# Side-chain chemistry at a nanobody interface with a phage gp6-like head-tail connector protein

## The chemical problem at the site

The target was a phage gp6-like head-tail connector protein from Oceanobacillus. The surface studied here was mostly helical and chemically mixed: acidic and basic side chains lay close to leucines, alanines, a histidine and a tryptophan. A binder therefore had to cover greasy patches while giving nearby charges suitable partners. Structures and binding outcomes alike were computed by models, and nothing reported here was measured.

Target sequence: MLSLVKQFLRLDEHYEHDDELLKHLIATAQDYLKNATGQEFDKEKHIHKQIVILLVTSWYENRNTAIAQELDRTLTSMLLQAGLIKNE

Starting nanobody sequence: QVQLVESGGGLVQAGGSLRLSCTASGRTSSIYSMAWFRQAPGKEREFLATVLWSNDEEYYMDSVKGRFTISRDKGKNTVYLQMDSLKPEDTAVYYCTAYAASPYQSQYWGQGTQVTVSS

Computed backbone of the complex, before any changes:
């Protein structure tokens, strides 16, 4: 997952400064998936990979703001479609 | 929602130690990890350390490994940062953050606590 996340963020593979941050964010997103859906992360499921990537990229790109960012509309739709959150 | 309150910052001489605390309140069952960042004036916010709620796995920025230790108290929804062998370059505002997945907000920040290390 780390290599794939770096590709999505357009980070050079040799840029290792944020590797520990990215590993932690990946693990956190995978824990979210497990606890919200009961499903273990499955690297063969595109929806699982997309959810992890979107969470990690949202957290990574907004790390410099003092104000939390809302999840974008696309990520919210994917979480609903995958059964991770409920529309109330 | 989740509210985070940091404490324990202050002025310390080089070589000294501080212990920071961050307590989460509100909808804390949605938290999957908590982390410490810091920001010196004019710099990007820098990741320091994190602990995962599910398995207590810890991640550290290489520059603080061996000097800083993250820990937590599950019963109080509190995370700690023990900072030893402090250096003037550790001077910054230290922020606690929590990662959660709600429909509308995935990350929460505290207001920060100032740490100043004098030579």
């Amino acid at each position: 997952m780390l290599s794939l996340v770096k590709q999505f963020l357009r980070l050079d593979e040799h840029y290792e400064h944020d590797d520990e941050l990215l590993k932690h964010l990946i693990a956190t997103a995978q824990d979210y998936l497990k606890n919200a859906t009961g499903q273990e992360f499955d690297k063969e499921k595109h929806i699982h990979k997309q959810i992890v990537i979107l969470l990690v990229t949202s957290w990574y790109e907004n790390r410099n703001t003092a104000i939390a960012q809302e999840l974008d509309r696309t990520l919210t739709s994917m979480l609903l479609q995958a059964g991770l959150i409920k529309n109330e | 929602q989740v509210q985070l309150v940091e404490s324990g910052g202050g002025l310390v001489q080089a070589g000294g130690s501080l212990r920071l605390s961050c307590t989460a309140s509100g909808r804390t069952s949605s938290i999957y990890s908590m982390a410490w960042f810091r920001q010196a004036p004019g710099k990007e916010r820098e990741f320091l350390a994190t602990v995962l709620w599910s398995n207590d796995e810890e991640y550290y920025m290489d520059s603080v490994k061996g000097r800083f230790t993250i820990s937590r108290d599950k019963g109080k929804n509190t995370v700690y940062l023990q900072m030893d062998s402090l250096k003037p370059e550790d001077t910054a505002v230290y922020y606690c953050t929590a990662y959660a997945a709600s429909p509308y907000q995935s990350q929460y920040w505290g207001q920060g606590t100032q740490v100043t290390v004098s030579s």

Residues were numbered sequentially along each chain, not by an antibody scheme. In the starting model, Y32 in the binder's CDR1 packed on the target's D31, Y32 and N35, while S33 hydrogen-bonded to T28. In CDR2, T50 and Y59 lay against H24, L52 against A27, and S54 hydrogen-bonded to D31. In CDR3, Y99 packed on H24, L25, T28 and W59, and S106 and Q107 also met W59. Framework residue E44 formed a salt bridge with R63.

## CDR2 and CDR3 across the helices

The first variant was L52→R + S102→Y. One would expect it, on the computed ranking, to bind the target more tightly than the starting design, and it became the current lead. L52 had packed on A27; R52 kept that packing and added a salt bridge with D31. In CDR3, S102 had grazed L71, and Y102 only grazed E88. The pose shifted, costing E44 its salt bridge with R63. The opposite charges of R52 and D31 offer a plausible reason for the gain, although the two mutations were not separated.

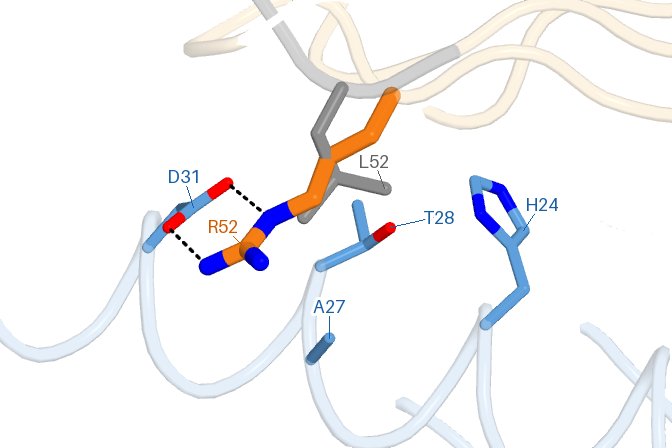
Close-up of L52→R, with the old side chain in gray, the new one in orange and the target's H24, A27, T28 and D31 in blue. In every panel, a dashed line is a polar contact in that particular model; a bond that most other predictions lack is treated as absent in the text.

When Y99→F + Q105→E was introduced into the current lead, predicted binding was greatly weakened, and the lead was retained. Y99 had packed on L25 and W59, while Q105 had made slight contact with D72. The model gave no dependable placement for either new side chain. A negative charge at position 105, near the acidic D72, may have contributed, but the pair leaves the share of each mutation unknown.

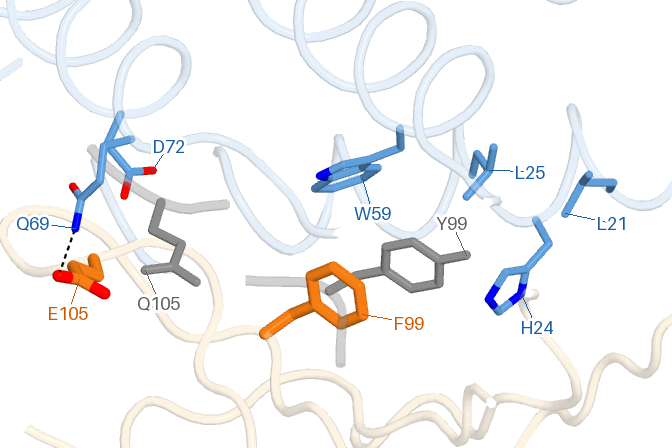
Close-up of Y99→F and Q105→E, with the target's L21, H24, L25, W59, Q69 and D72.

Once Y59→N + S106→T was made, the binder was predicted to grip the target about as tightly as the current lead did, so the lead stood. Y59 had packed on E20 and H24; N59 hydrogen-bonded to E20 and still packed on H24. T106 kept a backbone hydrogen bond to W59 but lost the bonds S106 had made to S58 and D72. The pose also shifted. The new polar contact with E20 may have offset some of the losses.

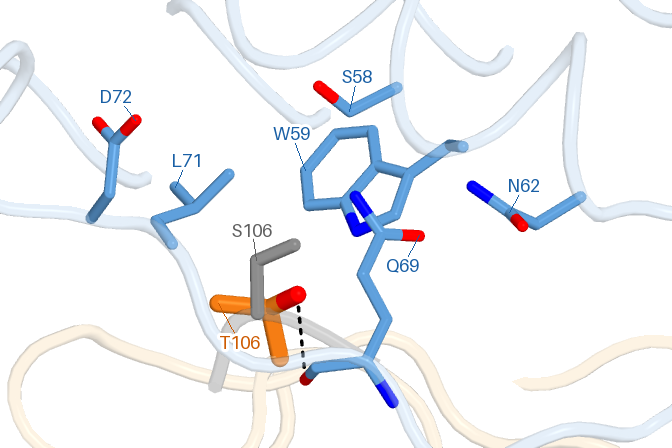
Close-up of S106→T, with the target's S58, W59, N62, Q69, L71 and D72.

## CDR1 and the two ends of CDR3

Binding to the target was then assessed for the S33→Y + V51→I variant, which was predicted to bind less strongly than the current lead and was set aside. S33 had hydrogen-bonded to H24 and packed on it, with V51 just touching the same histidine. Neither replacement could be placed reliably. Tyrosine is much larger than serine and may have fitted poorly at position 33, but the paired change does not prove this.

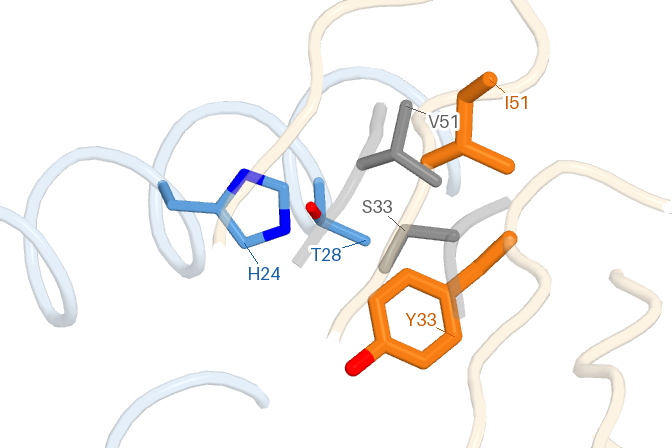
Close-up of S33→Y and V51→I, with the target's H24 and T28.

Q105→Y rendered the binder less potent at binding the target, according to the prediction, and was not carried forward. Q105 had made only marginal contact with D72, and the pose of Y105 was uncertain. So slight a contact does not explain the loss; the added bulk of the aromatic side chain is one possibility.

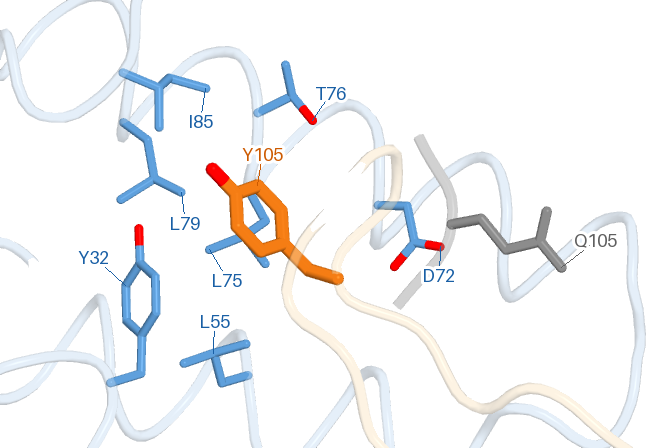
Close-up of Q105→Y, laid onto the earlier design's pose, with the target's Y32, L55, D72, L75, T76, L79 and I85.

For the S33→R + Y99→R variant, predicted target affinity versus the current lead was much lower, and the lead did not change. The mutations replaced a small serine beside H24 and an aromatic residue packed on L25 and W59. No trustworthy arrangement emerged for either arginine. Exchanging the tyrosine for a charged, non-aromatic side chain probably suited the L25 and W59 surface poorly, though the contribution of each position was not resolved.

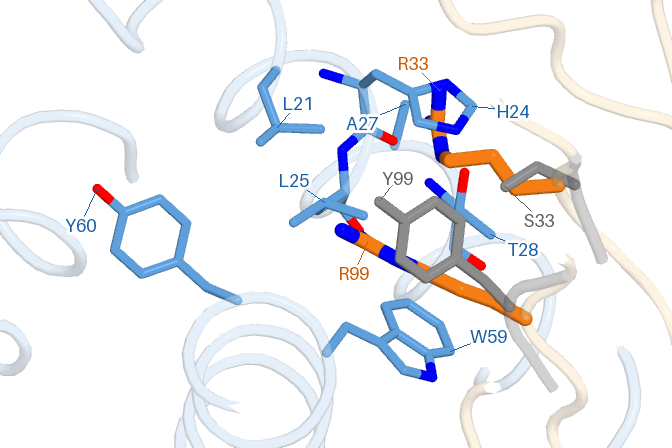
Close-up of S33→R and Y99→R, laid onto the earlier design's pose, with the target's L21, H24, L25, A27, T28, W59 and Y60.

One would expect the Q107→F variant, compared with the current lead, to bind the target much more weakly, and the lead remained in place. Q107 had both hydrogen-bonded to N62 and packed on it. The model did not settle on a position for F107. Since a phenylalanine side chain cannot hydrogen-bond as glutamine does, loss of that polar partnership is a likely contributor.

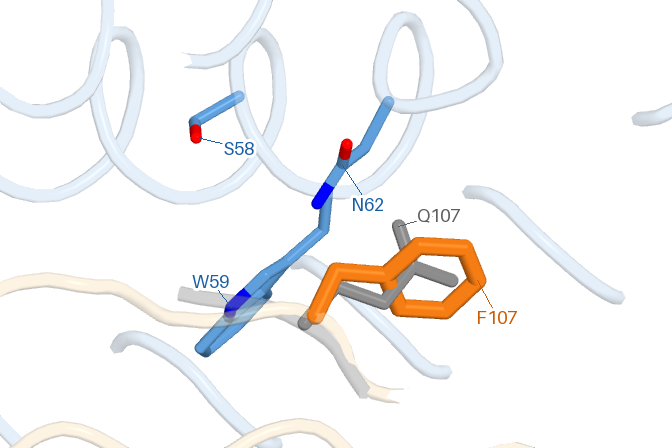
Close-up of Q107→F, laid onto the earlier design's pose, with the target's S58, W59 and N62.

## H24 and the outer turn of CDR3

When T50→S + Y102→D was introduced into the current lead, predicted binding was improved, and this variant became the new lead. S50 preserved the hydrogen bond and packing that T50 had made with H24. Y102 had brushed E88, whereas D102 lay at the margin of the target's Y32. As the pose shifted, E44 regained its salt bridge with R63 and S33 hydrogen-bonded to T28, but S106 lost its bond to S58. The restored charge pair may have helped; the separate effects of the two mutations remain unknown.

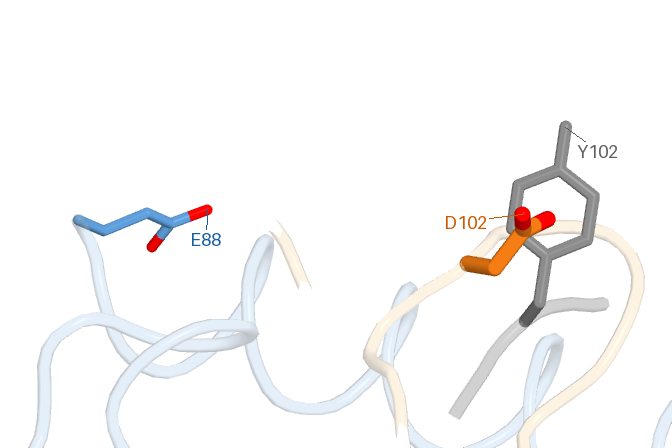
Close-up of Y102→D, with the target's E88.

Once Y104→R was made, the binder was predicted to grip the target about as tightly as the current lead did, and it was not adopted. Y104 had sat at the edge of D72; R104 made similarly light contact with D72, T76 and E88. Arginine's positive charge suits the two acidic residues, but contacts this slight probably added little.

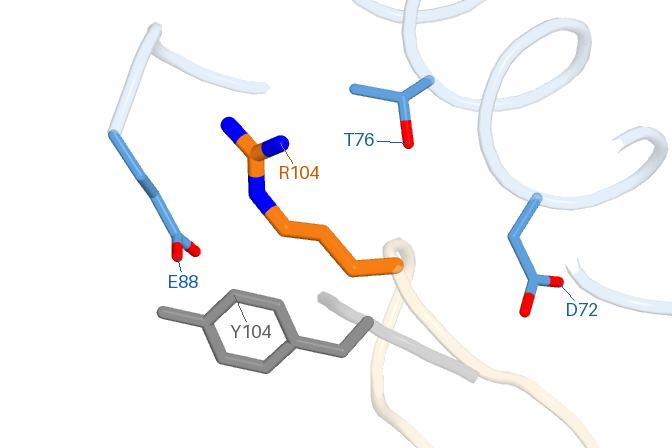
Close-up of Y104→R, with the target's D72, T76 and E88.

Binding to the target was next assessed for the Y59→S variant, which was predicted to bind as strongly as the current lead, leaving that lead in place. Y59 had packed on K23, H24 and A27, but S59 held no lasting contact. S33 also lost its hydrogen bond to T28. Elsewhere, the binder's R45 gained packing on A66 and its A101 on N35. These gains may have compensated, but the contacts alone do not settle why binding held up.

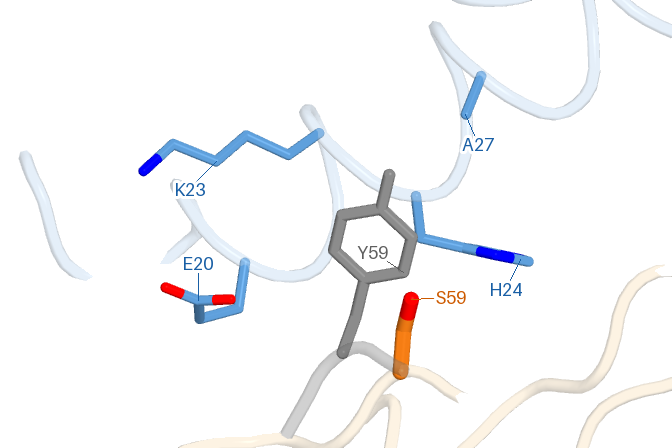
Close-up of Y59→S, with the target's E20, K23, H24 and A27.

S33→D rendered the binder far less potent at binding the target in the prediction, and the lead was kept. D33 retained the hydrogen bond to T28 but lost the packing S33 had made there, and the pose shifted. The hydrogen bond was therefore not enough by itself. The negative charge introduced in place of a neutral side chain may have been unfavorable.

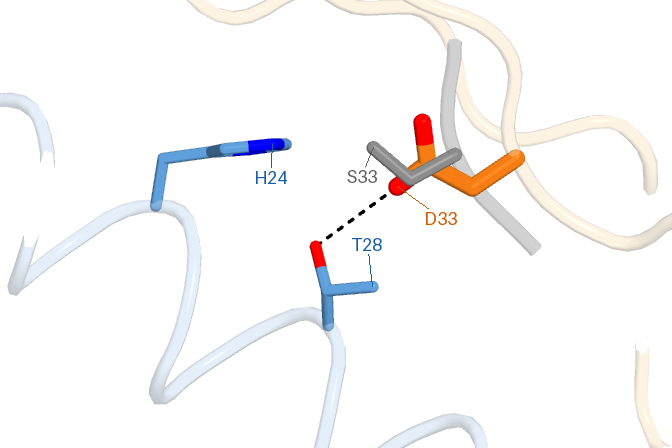
Close-up of S33→D, with the target's H24 and T28.

## CDR2 and the aromatic centre of CDR3

For the R52→K + Y99→N variant, predicted target affinity versus the current lead was much lower, and neither mutation was carried forward. R52 had packed on A27 and formed a salt bridge with D31. Y99 had hydrogen-bonded to H24 and packed on H24, L25, T28 and W59. Both replacements lacked a clear pose. Lysine keeps the positive charge, whereas asparagine removes the aromatic ring, so the change at 99 may have mattered more; the pair cannot confirm it.

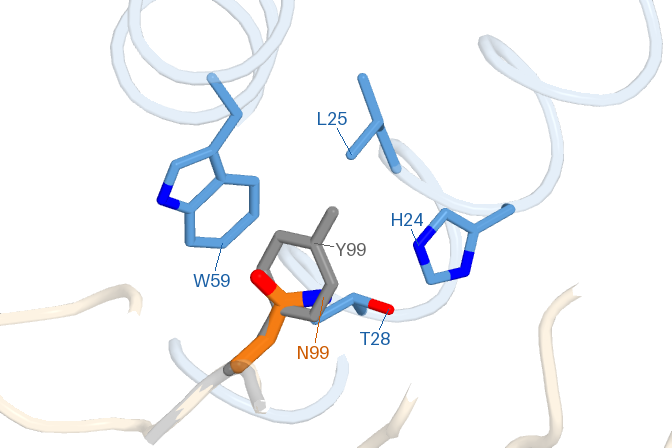
Close-up of Y99→N, laid onto the earlier design's pose, with the target's H24, L25, T28 and W59.

One would expect the S54→G variant, compared with the current lead, to bind the target just as tightly, judging by the model, and the lead was unchanged. S54 had hydrogen-bonded to D31, and glycine, which has no side chain to replace that bond, made no persistent contact. The lost interaction apparently contributed little to the predicted binding.

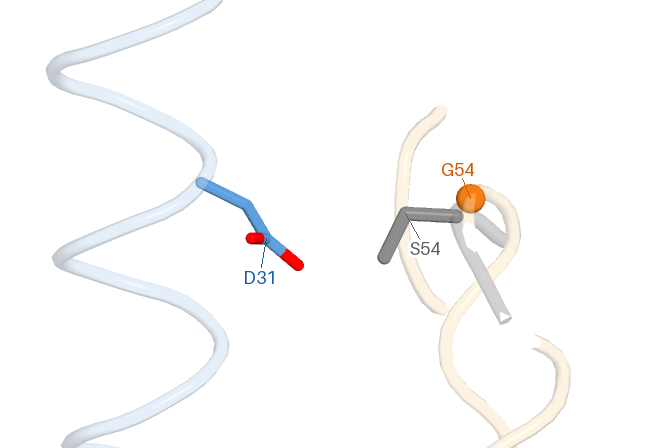
Close-up of S54→G, with the target's D31.

When Y59→F was introduced into the current lead, predicted binding was left essentially unchanged, and the lead was retained. F59 packed on K23, H24 and A27, just as Y59 had. The two side chains differ only by a hydroxyl group, which seems to have been dispensable here.

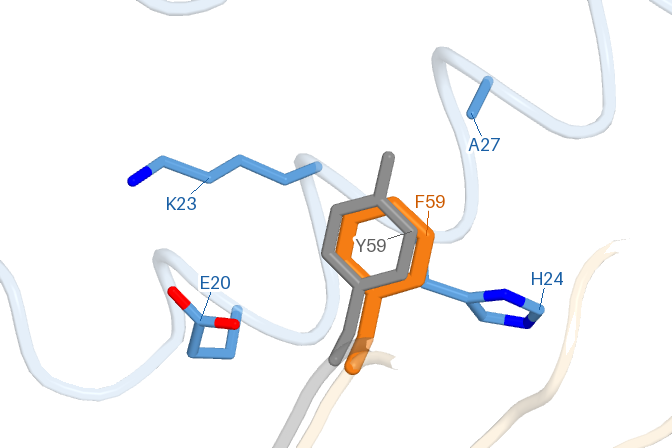
Close-up of Y59→F, with the target's E20, K23, H24 and A27.

Once Y59→D + Y99→Q was made, the binder was predicted to grip the target far more loosely than the current lead did, and the variant was dropped. The mutations replaced Y59, packed on K23, H24 and A27, and Y99, which contacted H24, L25, T28 and W59. Neither new side chain had a well-defined placement. Loss of the aromatic ring at 99 is a plausible cause, but a contribution from D59 cannot be excluded.

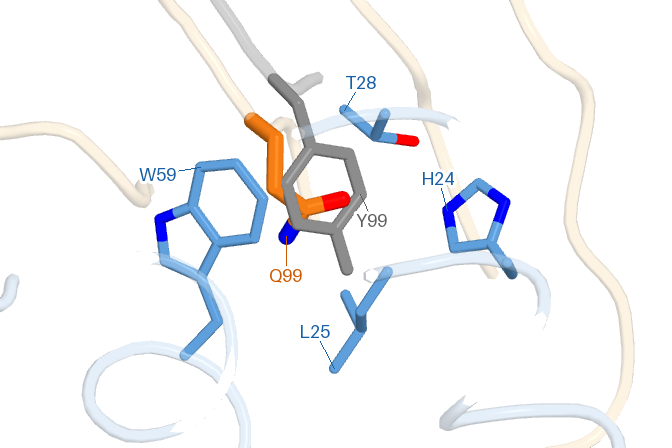
Close-up of Y99→Q, with the target's H24, L25, T28 and W59.

Binding to the target was also assessed for the Y59→F + Y104→W variant, which was predicted to bind as strongly as the current lead and did not replace it. F59 again reproduced the packing of Y59, and W104 touched D72 as lightly as Y104 had. S106 gained a backbone hydrogen bond to D72. With the side-chain contacts otherwise so similar, an unchanged outcome is unsurprising.

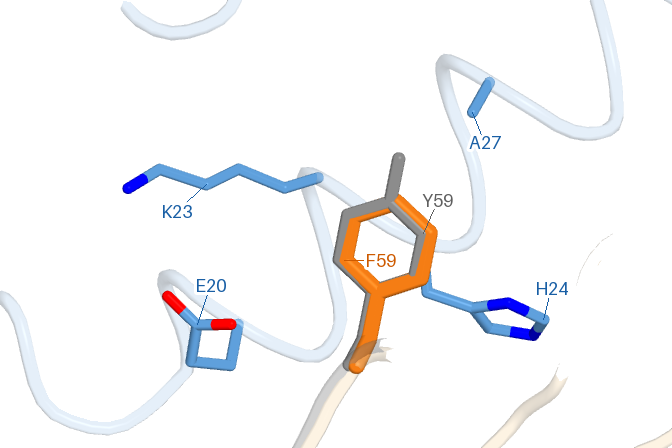
Close-up of Y59→F, with the target's E20, K23, H24 and A27.

## The W59 side and CDR1

S106→P rendered the binder neither more nor less potent at binding the target, by prediction, so the lead stayed as it was. S106 had hydrogen-bonded to W59 and packed on it. P106 instead packed on the target's Y32 and L71, while Q105 gained packing on A68 and W109 on A66. The new apolar contacts may have balanced the lost polar one.

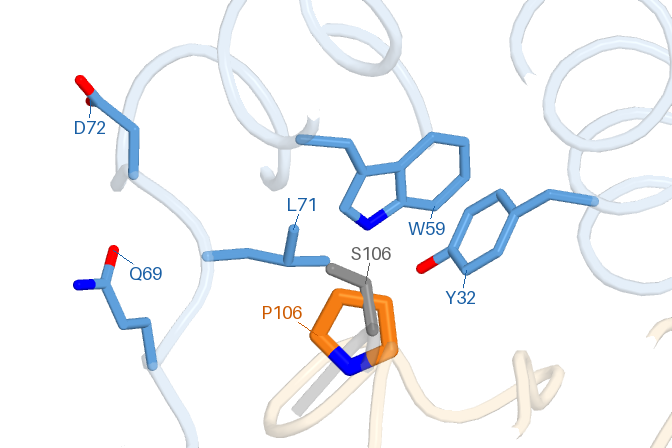
Close-up of S106→P, with the target's Y32, W59, Q69, L71 and D72.

For the Y99→K variant, predicted target affinity versus the current lead was much lower, and the lead was kept. Y99 had hydrogen-bonded to H24 and packed on H24, L25, T28 and W59; K99 had no convincing pose. This single mutation isolated the position. Lysine's charged, non-aromatic side chain was probably a poor substitute for tyrosine on this largely apolar and aromatic surface.

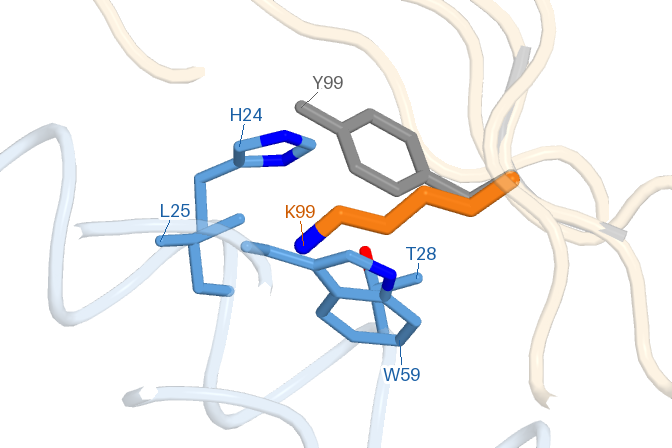
Close-up of Y99→K, laid onto the earlier design's pose, with the target's H24, L25, T28 and W59.

One would expect the Y32→L variant, compared with the current lead, to bind the target more tightly according to the model, and it became the new lead. The binder's Y32 had packed on the target's D31 and Y32; L32 packed on both and also on T28. A101 gained packing on N35, while Y99 lost its hydrogen bond to H24. The smaller, apolar leucine may have suited this patch better, with its extra packing outweighing the lost bond.

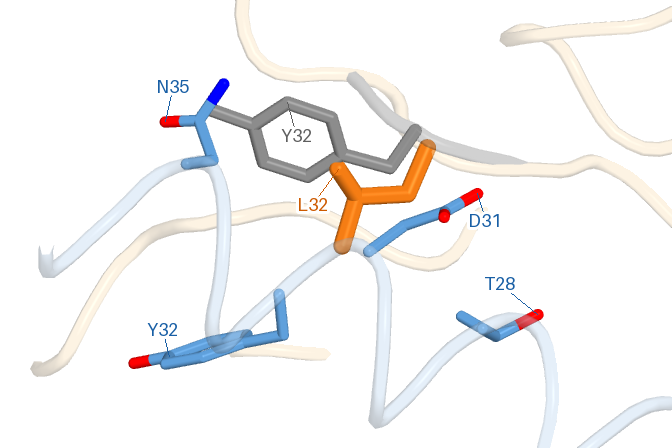
Close-up of Y32→L, with the target's T28, D31, Y32 and N35.

## The final design

The last lead was the best design overall, and it differed from the starting nanobody by Y32→L, T50→S, L52→R and S102→D.

Final nanobody sequence: QVQLVESGGGLVQAGGSLRLSCTASGRTSSILSMAWFRQAPGKEREFLASVRWSNDEEYYMDSVKGRFTISRDKGKNTVYLQMDSLKPEDTAVYYCTAYAADPYQSQYWGQGTQVTVSS

It was predicted to bind far more tightly than the starting design, with moderate confidence in the modelled interface. L32 packed on T28, D31 and Y32, and R52 paired with D31. S50 hydrogen-bonded to H24, Y99 covered H24, L25, T28 and W59, and E44 paired with R63.

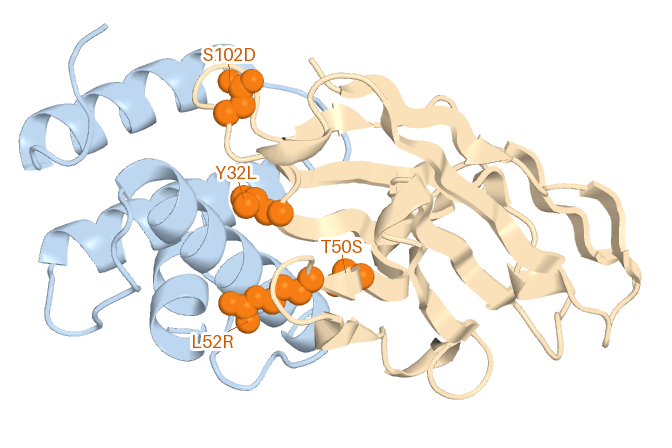
The whole final complex, with the target in pale blue, the binder in pale orange and the side chains that differ from the start shown as orange spheres.

## What this target wants from a binder

The predictions favored a tyrosine at position 99, set against H24, L25, T28 and W59. Every variant that changed it was predicted to be much weaker. Only lysine was tested there alone, so the need for the hydroxyl, as distinct from the ring, remains unsettled.

Small, neutral serine was favored at position 33. Aspartate alone was strongly disfavored, and tyrosine and arginine appeared only in weaker pairs. Glutamine was favored at 107 over phenylalanine, and at 105 over tyrosine; glutamate at 105 was seen only in a weaker pair.

At position 52, a positive side chain able to pair with D31 looked favorable, but arginine arrived together with another mutation. Leucine at 32 was the one gain isolated by a single change. Serine at 50 maintained the contact with H24, though its benefit was never separated from that of aspartate at 102.

Positions 54, 59, 104 and 106 were more forgiving. Glycine was tolerated at 54, phenylalanine or serine at 59, arginine at 104 and proline at 106, all without a predicted gain. For a binder at this site, the predictions favor keeping Y99, S33, Q105 and Q107, placing positive charge near D31 and a compact apolar side chain near T28 and Y32, and avoiding charge at positions 33 and 99.